Substitutions in an antibody Fv against an Asp23/Gls24 family protein

The target is an Asp23/Gls24 family envelope stress response protein from Eubacteriales.

Target sequence (residues written without a prefix): MDVSAQSKSGRLNISEAVIGRIAQLVVRDVEGVYSMAPSPSRMRDIVLRSQRNRSILTRMNAGVAELDIYVKIKQGYRIKTVAEEIQNYVKEAVQNMTSIAVSKVNVYVQDVCVGKE

Starting Fv (heavy chain H: and light chain L:, each numbered sequentially): VH: QVQLVQSGGGVVQPRRSLRLSCAASGFTYDDIQDHWVRQAPGKGLEWVAVIIDLIDEIYYADSVKGRFTVSRDNSKNTLYLQMNSLRAEDTSVYYCARSVYDDDGGDGPGDGMDTWGQGTLVTVSS VL: QPVLTQPPSASGSPGQRVTISCSGSSSNFRYAKVNWYQQLPGTAPKLLIYSSDERPSGVPDRFSGSKSGTSASLAISGLQSEDEAVYYCAAVDFRRNLQRVFGGGTKLTVL

In silico complex, binder last:
């Protein structure tokens, strides 16, 4: 499902997949994130079935994006702190890069991992 | 392994143009980000621009926005930096650099620039 | 005005441990992983540490990174003469469209 956004230079159509990819880029650079994690198999977001990003699920609700983000957190970090940083950073980046507002970012921590060495 | 080989530098007068090239060898990944980074003589590193394959977008540092253009010719696997309206403060060694995430959510050095070109000197003098 | 601040110089004797700090504003640094680069004289930078504390293949384990709050550190143990270089920290700035930001660099001298 594509969402249209209008800029000064003309109409811009933003796909839900692009929103998910932007969120992925942002989450990978957040301190305390070990990696992305796969979402559980569920019958949700049927309208959004065109998305292929299993770690980030994007829904459009009245032109505003909602995101579910599945991650693994590095050991030694406070989960609440990392989740809040993901929420803030993703909202800010998606809005700055697409002008699409993000109303909700749900963060699901699937595992706590020891560093890679 | 990936190599980045640069060419196209030189001495130019102010307000003239120059194009730098960065030829890449190696694999194509979905998560490639190619950067231009410059270093003025005796100074530190300054990020110039990035092309981000995942979202098909190009971003520039404010100091060069509107004057520099990044492009890539995929048939030649070559990254370009077109520098217009050159100024004395653009005098630098210019590096291309690549960030790559492996598959499966960023298991490699993906947020770091793990491959660098050898650098190309651009001197802008009157 | 660099977003990431490093001391301009550091020094140590062979065999010693040296740390190099990197401090950022809370808005840019709190959210971001930190990378470290080594630049030997006359050469391109080389990735030394990524994701704040991970080493790429081929980097000796005497190089280590850490981050706490708004401060990141590069530590070099067992200092060797070939470690004489300039070291840069770097991070992504997502408020500025995924721009990279470098610290000012720290020139390490081996005595």
């Amino acid at each position: 499902m594509d969402v249209s956004a209008q800029s000064k230079s003309g109409r811009l159509n933003i796909s839900e997949a692009v929103i998910g990819r932007i969120a992925q880029l942002v989450v990978r650079d957040v301190e305390g994130v070990y990696s992305m994690a796969p979402s559980p198999s569920r019958m949700r977001d049927i309208v959004l079935r065109s998305q292929r990003n299993r770690s980030i699920l994007t829904r459009m609700n009245a032109g505003v994006a909602e995101l579910d983000i599945y991650v693994k957190i590095k050991q030694g970090y406070r989960i609440k702190t990392v989740a809040e940083e993901i929420q803030n950073y993703v909202k800010e980046a998606v809005q700055n890069m697409t002008s699409i507002a993000v109303s909700k970012v749900n963060v699901y921590v699937q595992d706590v991992c020891v560093g890679k060495e | 392994q990936v190599q980045l080989v640069q060419s196209g530098g030189g001495v130019v007068q102010p307000r003239r143009s120059l194009r730098l090239s960065c030829a890449a060898s190696g694999f194509t990944y979905d998560d490639i980000q190619d950067h231009w980074v410059r270093q003025a003589p005796g100074k530190g590193l300054e990020w110039v621009a990035v092309i981000i394959d995942l979202i098909d977008e190009i971003y520039y540092a404010d100091s060069v926005k509107g004057r520099f253009t990044v492009s890539r010719d995929n048939s030649k696997n070559t990254l370009y930096l077109q520098m217009n309206s050159l100024r004395a403060e653009d005098t630098s060694v210019y590096y291309c650099a690549r960030s790559v995430y492996d598959d499966d959510g960023g298991d490699g050095p993906g947020d770091g620039m793990d491959t660098w070109g050898q650098g190309t000197l651009v001197t802008v003098s009157s | 005005q660099p977003v990431l601040t490093q001391p301009p110089s550091a020094s140590g004797s062979p065999g010693q441990r040296v740390t190099i700090s990197c401090s950022g504003s809370s808005s840019n640094f709190r959210y971001a992983k930190v990378n470290w680069y080594q630049q030997l004289p006359g050469t391109a930078p080389k990735l030394l540490i990524y994701s704040s504390d991970e080493r790429p293949s081929g980097v000796p384990d005497r190089f280590s990174g850490s981050k706490s709050g708004t401060s990141a550190s590069l530590a070099i143990s067992g200092l060797q003469s070939e470690d004489e270089a300039v070291y840069y920290c770097a991070a992504v700035d997502f408020r500025r469209n995924l721009q990279r930001v470098f610290g000012g660099g720290t020139k390490l001298t081996v005595l």

All structures and binding effects here are predictions, as none of these antibodies has been made or assayed.

1. The first variant combines H:glutamine 33 to tryptophan with H:aspartate 107 to glutamate. Computed binding goes down sharply from the starting design, which remains the reference. In that design, H:Gln33 in CDR-H1 only grazes Leu25 and Arg28, while H:Asp107 in CDR-H3 forms a salt bridge with Lys116. The variant cannot be placed reliably on the target, so its contacts are unknown. The indole may crowd the target helix, or the longer acid may disturb the salt bridge, but the two effects cannot be separated.

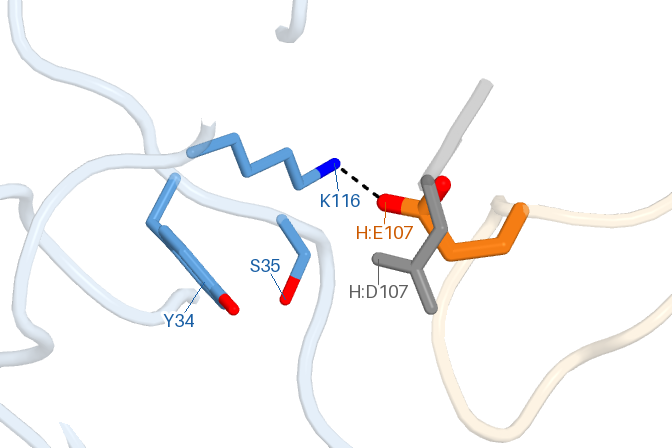
H:aspartate 107 to glutamate, with the old side chain in gray, the new one in orange, and target residues Tyr34, Ser35 and Lys116 in blue. Dashes in these pictures mark polar contacts in a single prediction; the text counts only contacts that most of the models share.

2. With L:serine 52 to asparagine, in CDR-L2, computed binding goes far down. L:Ser52 hydrogen bonds to Glu31 in a target loop, whereas the asparagine variant has no dependable bound structure. An amide can also donate a hydrogen bond, so the difficulty may lie in its greater size and different geometry. Serine stays.

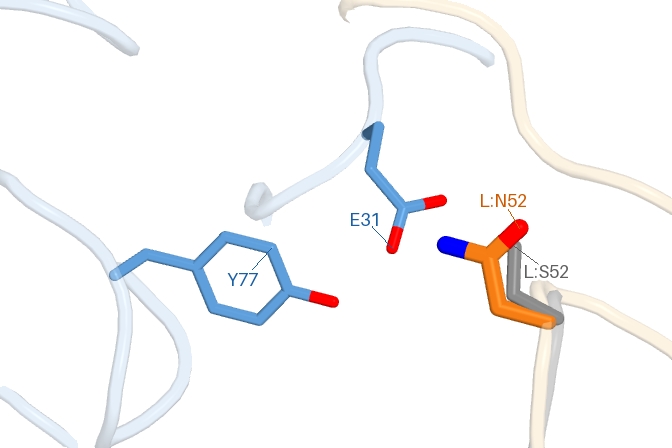
L:serine 52 to asparagine beside Glu31 and Tyr77, with the variant laid onto the reference pose.

3. At the same position, L:serine 52 to lysine sends computed binding steeply down. A positive charge might seem a natural partner for Glu31, but the predicted complex is too uncertain to show any such pairing. Together with the asparagine result, this suggests that the site suits a short hydroxyl and has little room for more. The reference is unchanged.

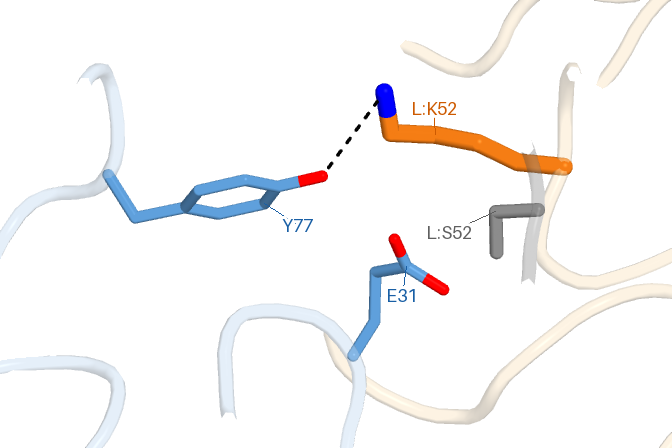
L:serine 52 to lysine, shown with Glu31 and Tyr77.

4. In CDR-H3, the substitution is H:glycine 108 to proline, and computed binding goes up. Neither residue holds a lasting contact with the target, and the nearby backbone hydrogen bond from H:Gly106 to Lys116 is lost, so the contacts do not explain the gain. Proline restricts the backbone and may make this glycine-rich loop less costly to order. This variant becomes the reference.

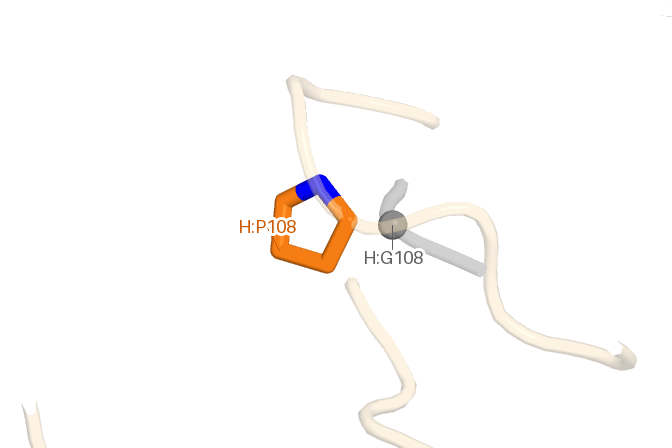
H:glycine 108 to proline, with no target residue near enough to draw.

5. This variant pairs H:tyrosine 29 to phenylalanine in CDR-H1 with H:aspartate 114 to serine in CDR-H3. Computed binding goes up. One substitution removes a hydroxyl and the other a negative charge, but neither position touches the target consistently before or after. An indirect effect on loop shape or overall charge is possible, and neither substitution can be credited alone. Both are carried forward alongside H:Pro108.

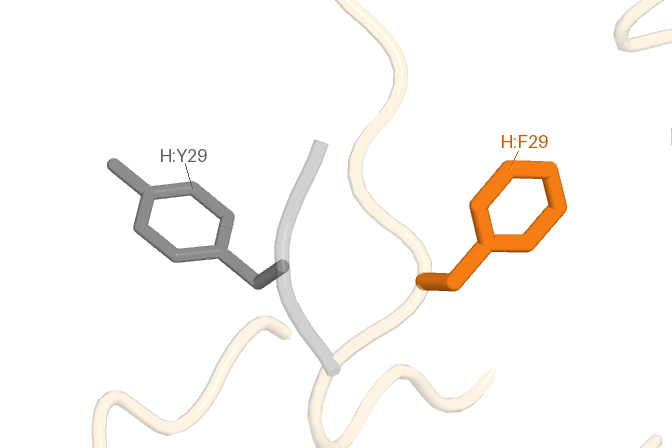
H:tyrosine 29 to phenylalanine, with the earlier binder laid onto the new pose and no target residue within drawing range.

6. Changing H:tyrosine 101 to histidine leaves computed binding about level. This CDR-H3 tyrosine rests against Arg28 on a target helix, and the histidine does the same. Either flat ring seems able to give the arginine a surface to lie on. The reference keeps its tyrosine.

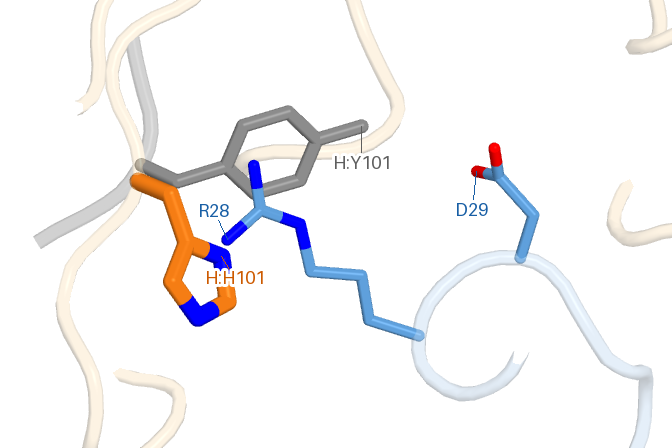
H:tyrosine 101 to histidine next to Arg28 and Asp29.

7. When H:isoleucine 55 to tyrosine is combined with L:arginine 100 to leucine, computed binding goes down by a wide margin. In the reference, H:Ile55 of CDR-H2 fits against the helical residues Arg21, Ile22 and Leu25, and L:Arg100 of CDR-L3 forms a salt bridge with Asp29. No trustworthy binding arrangement emerges for the variant. Leucine cannot supply the charge pair, and tyrosine may be too long for the space isoleucine fills, so either or both could be responsible. Neither is kept.

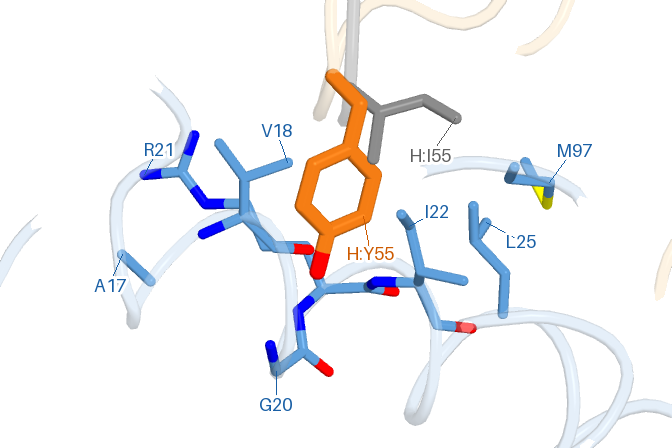
H:isoleucine 55 to tyrosine, with the variant laid onto the reference pose among target residues including Arg21, Ile22, Leu25 and Met97.

8. In CDR-L1, L:lysine 33 to tryptophan takes computed binding a long way down. The lysine side chain hydrogen bonds to the backbone of Arg28 and Val33 and lies along Arg28, Asp29 and Val30, while its main chain bonds to that of Asp29. Tryptophan keeps the main-chain bond, bonds to the Val30 backbone, and spreads over Asp29 through Val33 and Tyr77. Elsewhere, L:Lys67 gains a salt bridge with Glu31 as L:Ser52 loses its hydrogen bond to that residue. The broader packing apparently cannot replace an ammonium group that meets backbone carbonyls at the end of a helix. Lysine is retained.

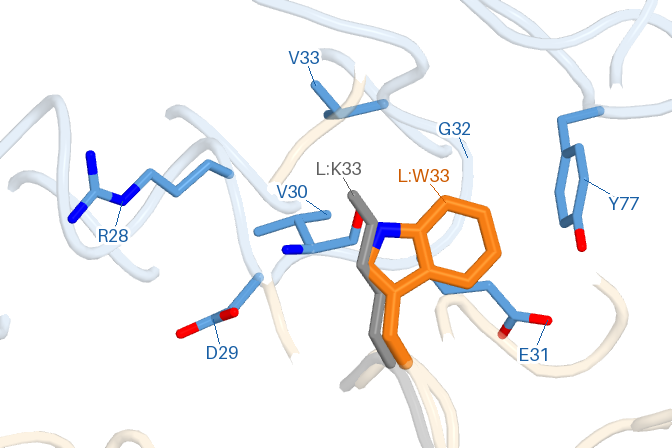
L:lysine 33 to tryptophan against the target stretch from Arg28 to Val33, with Tyr77.

9. Computed binding hardly moves with H:glycine 105 to methionine. The glycine, in CDR-H3, only brushes Met36, and the methionine finds no stable partner on the target. The position seems to tolerate a longer hydrophobic side chain without making use of it. The substitution is not carried forward.

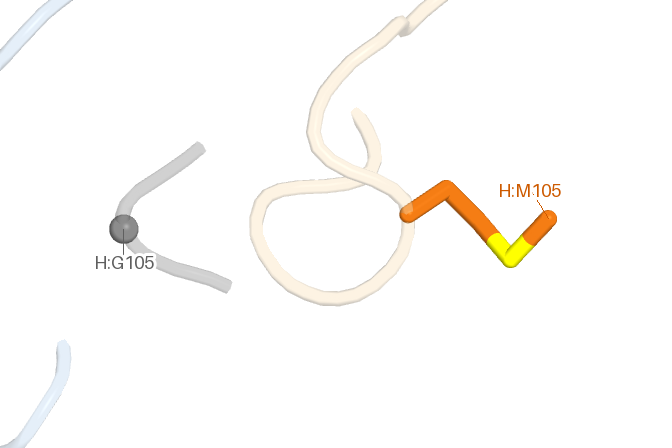
H:glycine 105 to methionine, with the earlier binder laid onto the new pose and no target residue close enough to appear.

10. The next substitution is L:lysine 33 to methionine, and computed binding goes down heavily. The variant's position on the target is left unresolved. Methionine is long and flexible like lysine, but it has no charge and cannot donate the side-chain hydrogen bonds to the Arg28 and Val33 backbone. Since tryptophan also fares poorly here, the charged tip is probably what matters. The reference stands.

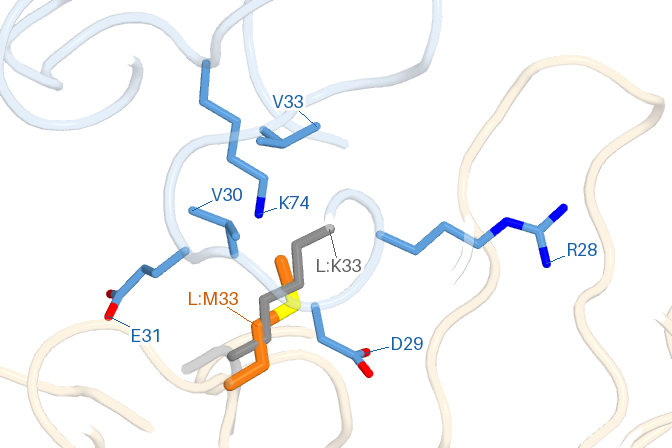
L:lysine 33 to methionine, with Arg28, Asp29, Val30, Glu31, Val33 and Lys74.

11. With H:leucine 54 to serine, in CDR-H2, computed binding goes down. Leucine covers Arg21, Gln24 and Leu25 on the helix face, and its backbone hydrogen bonds to Arg21. Serine preserves that bond but gives up the packing. The loss of buried nonpolar surface is the likely cost, and leucine stays.

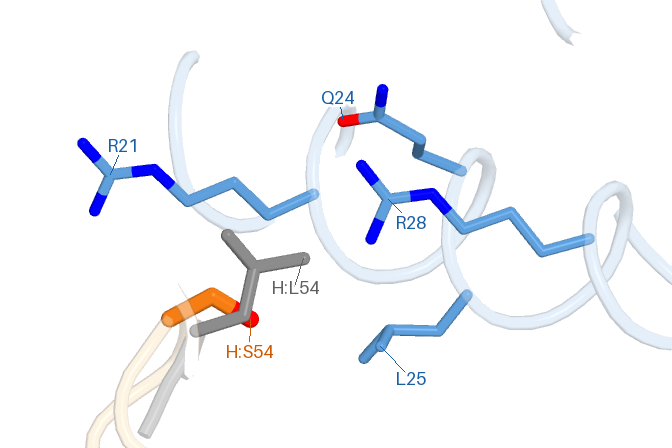
H:leucine 54 to serine beside Arg21, Gln24, Leu25 and Arg28.

12. Together, H:isoleucine 52 to glutamine and H:aspartate 103 to tyrosine drive computed binding far down. In the reference, H:Ile52 in CDR-H2 presses against Leu25, and H:Asp103 in CDR-H3 makes a hydrogen bond with Gln24 and a salt bridge with Arg28. The variant yields no complex reliable enough to read contacts from. A polar amide may suit Leu25 poorly, and tyrosine lacks the charge that pairs with Arg28, but their shares in the result are unknown. Both are dropped.

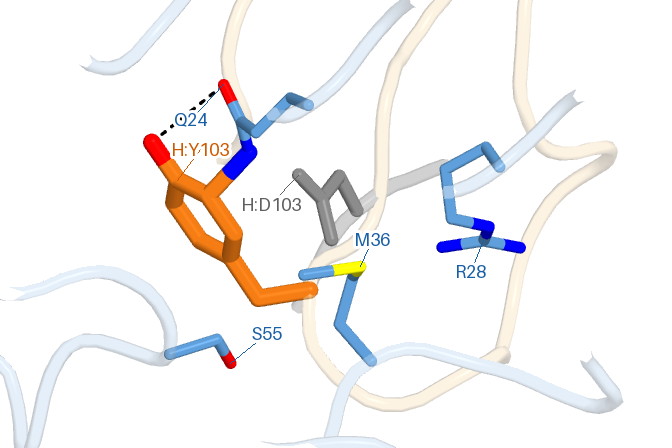
H:aspartate 103 to tyrosine, shown with Gln24, Arg28, Met36 and Ser55.

13. In CDR-L3, L:phenylalanine 94 to valine brings computed binding down sharply. The phenyl ring spans Val26, Asp29, Val30 and Tyr89, linking two target helices. Valine touches only Tyr89 and Ala93, and L:Tyr31 also loses its contact with Thr81. Both side chains are hydrophobic, so the difference probably comes from the ring's reach and shape. Phenylalanine remains in the reference.

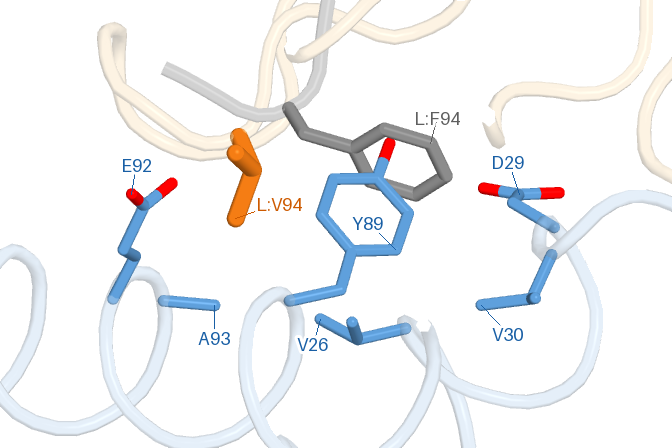
L:phenylalanine 94 to valine among Val26, Asp29, Val30, Tyr89, Glu92 and Ala93.

14. In CDR-L1, the substitution is L:tyrosine 31 to glycine, and computed binding goes up. Tyrosine lies against Thr81, Glu85 and Tyr89, and its main chain hydrogen bonds to that of Glu31. Glycine loses the packing but keeps this bond, and the backbone of L:Asn28 gains a hydrogen bond to Tyr89. Removing the ring may let the loop settle closer to the target, or glycine may allow a more favorable backbone shape. This variant becomes the reference.

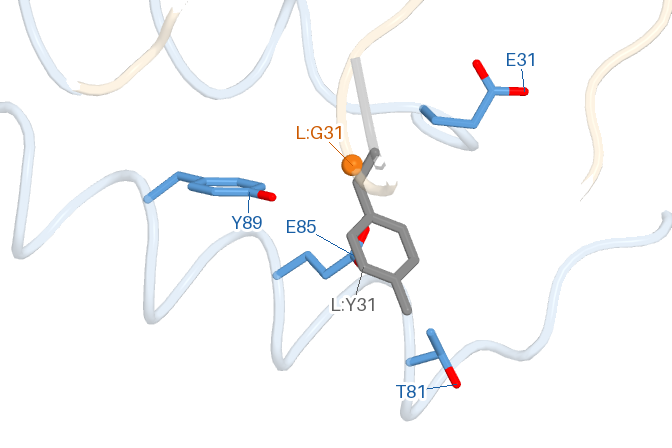
L:tyrosine 31 to glycine, with Glu31, Thr81, Glu85 and Tyr89.

Variant 14 is the best design overall, carrying H:Phe29, H:Pro108, H:Ser114 and L:Gly31. Its computed binding is far above that of the starting design, and its interface is predicted with confidence.

Final Fv sequence: VH: QVQLVQSGGGVVQPRRSLRLSCAASGFTFDDIQDHWVRQAPGKGLEWVAVIIDLIDEIYYADSVKGRFTVSRDNSKNTLYLQMNSLRAEDTSVYYCARSVYDDDGGDPPGDGMSTWGQGTLVTVSS VL: QPVLTQPPSASGSPGQRVTISCSGSSSNFRGAKVNWYQQLPGTAPKLLIYSSDERPSGVPDRFSGSKSGTSASLAISGLQSEDEAVYYCAAVDFRRNLQRVFGGGTKLTVL

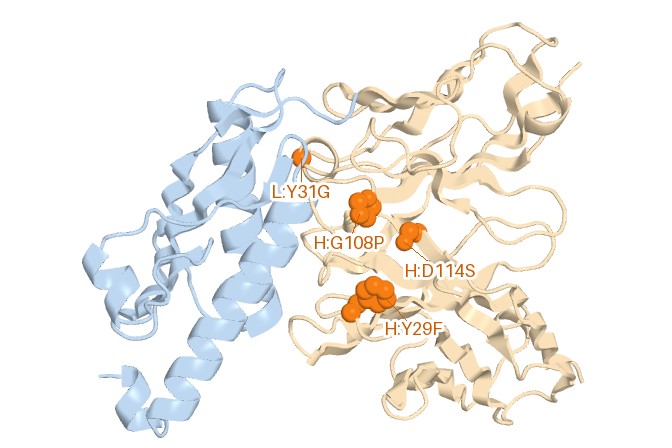
The whole final complex, with the target in pale blue, the binder in pale orange, and the side chains that differ from the start as orange spheres.

Against this target, the predictions favor nonpolar side chains on the helices. H:Ile52, H:Leu54 and H:Ile55 gather around Leu25, H:Tyr59 and L:Leu98 meet Met97, and the ring of L:Phe94 reaches from Val26 to Tyr89. The smaller residues tried at H:54 and L:94 lower computed binding, whereas tyrosine and histidine serve about equally at H:101 against Arg28.

At the helix end and the adjoining loop, the predictions favor closely fitted polar groups. The clearest cases are lysine at L:33 for the target backbone and a small serine at L:52 for Glu31, so hydrophobic replacements at the former and longer ones at the latter are best avoided. The final model also pairs H:Asp31 with Arg28, L:Arg100 with Asp29, L:Arg95 with Glu92, and L:Asp53 and L:Glu54 with Lys74, although no variant tests any of these charges alone.

The predicted gains come from loop positions with no direct target contact, and from a glycine at L:31 that leaves the CDR-L1 backbone bonded to Glu31 and Tyr89. The predictions therefore favor preserving the central side chains and adjusting the loops around them over adding bulk at the interface.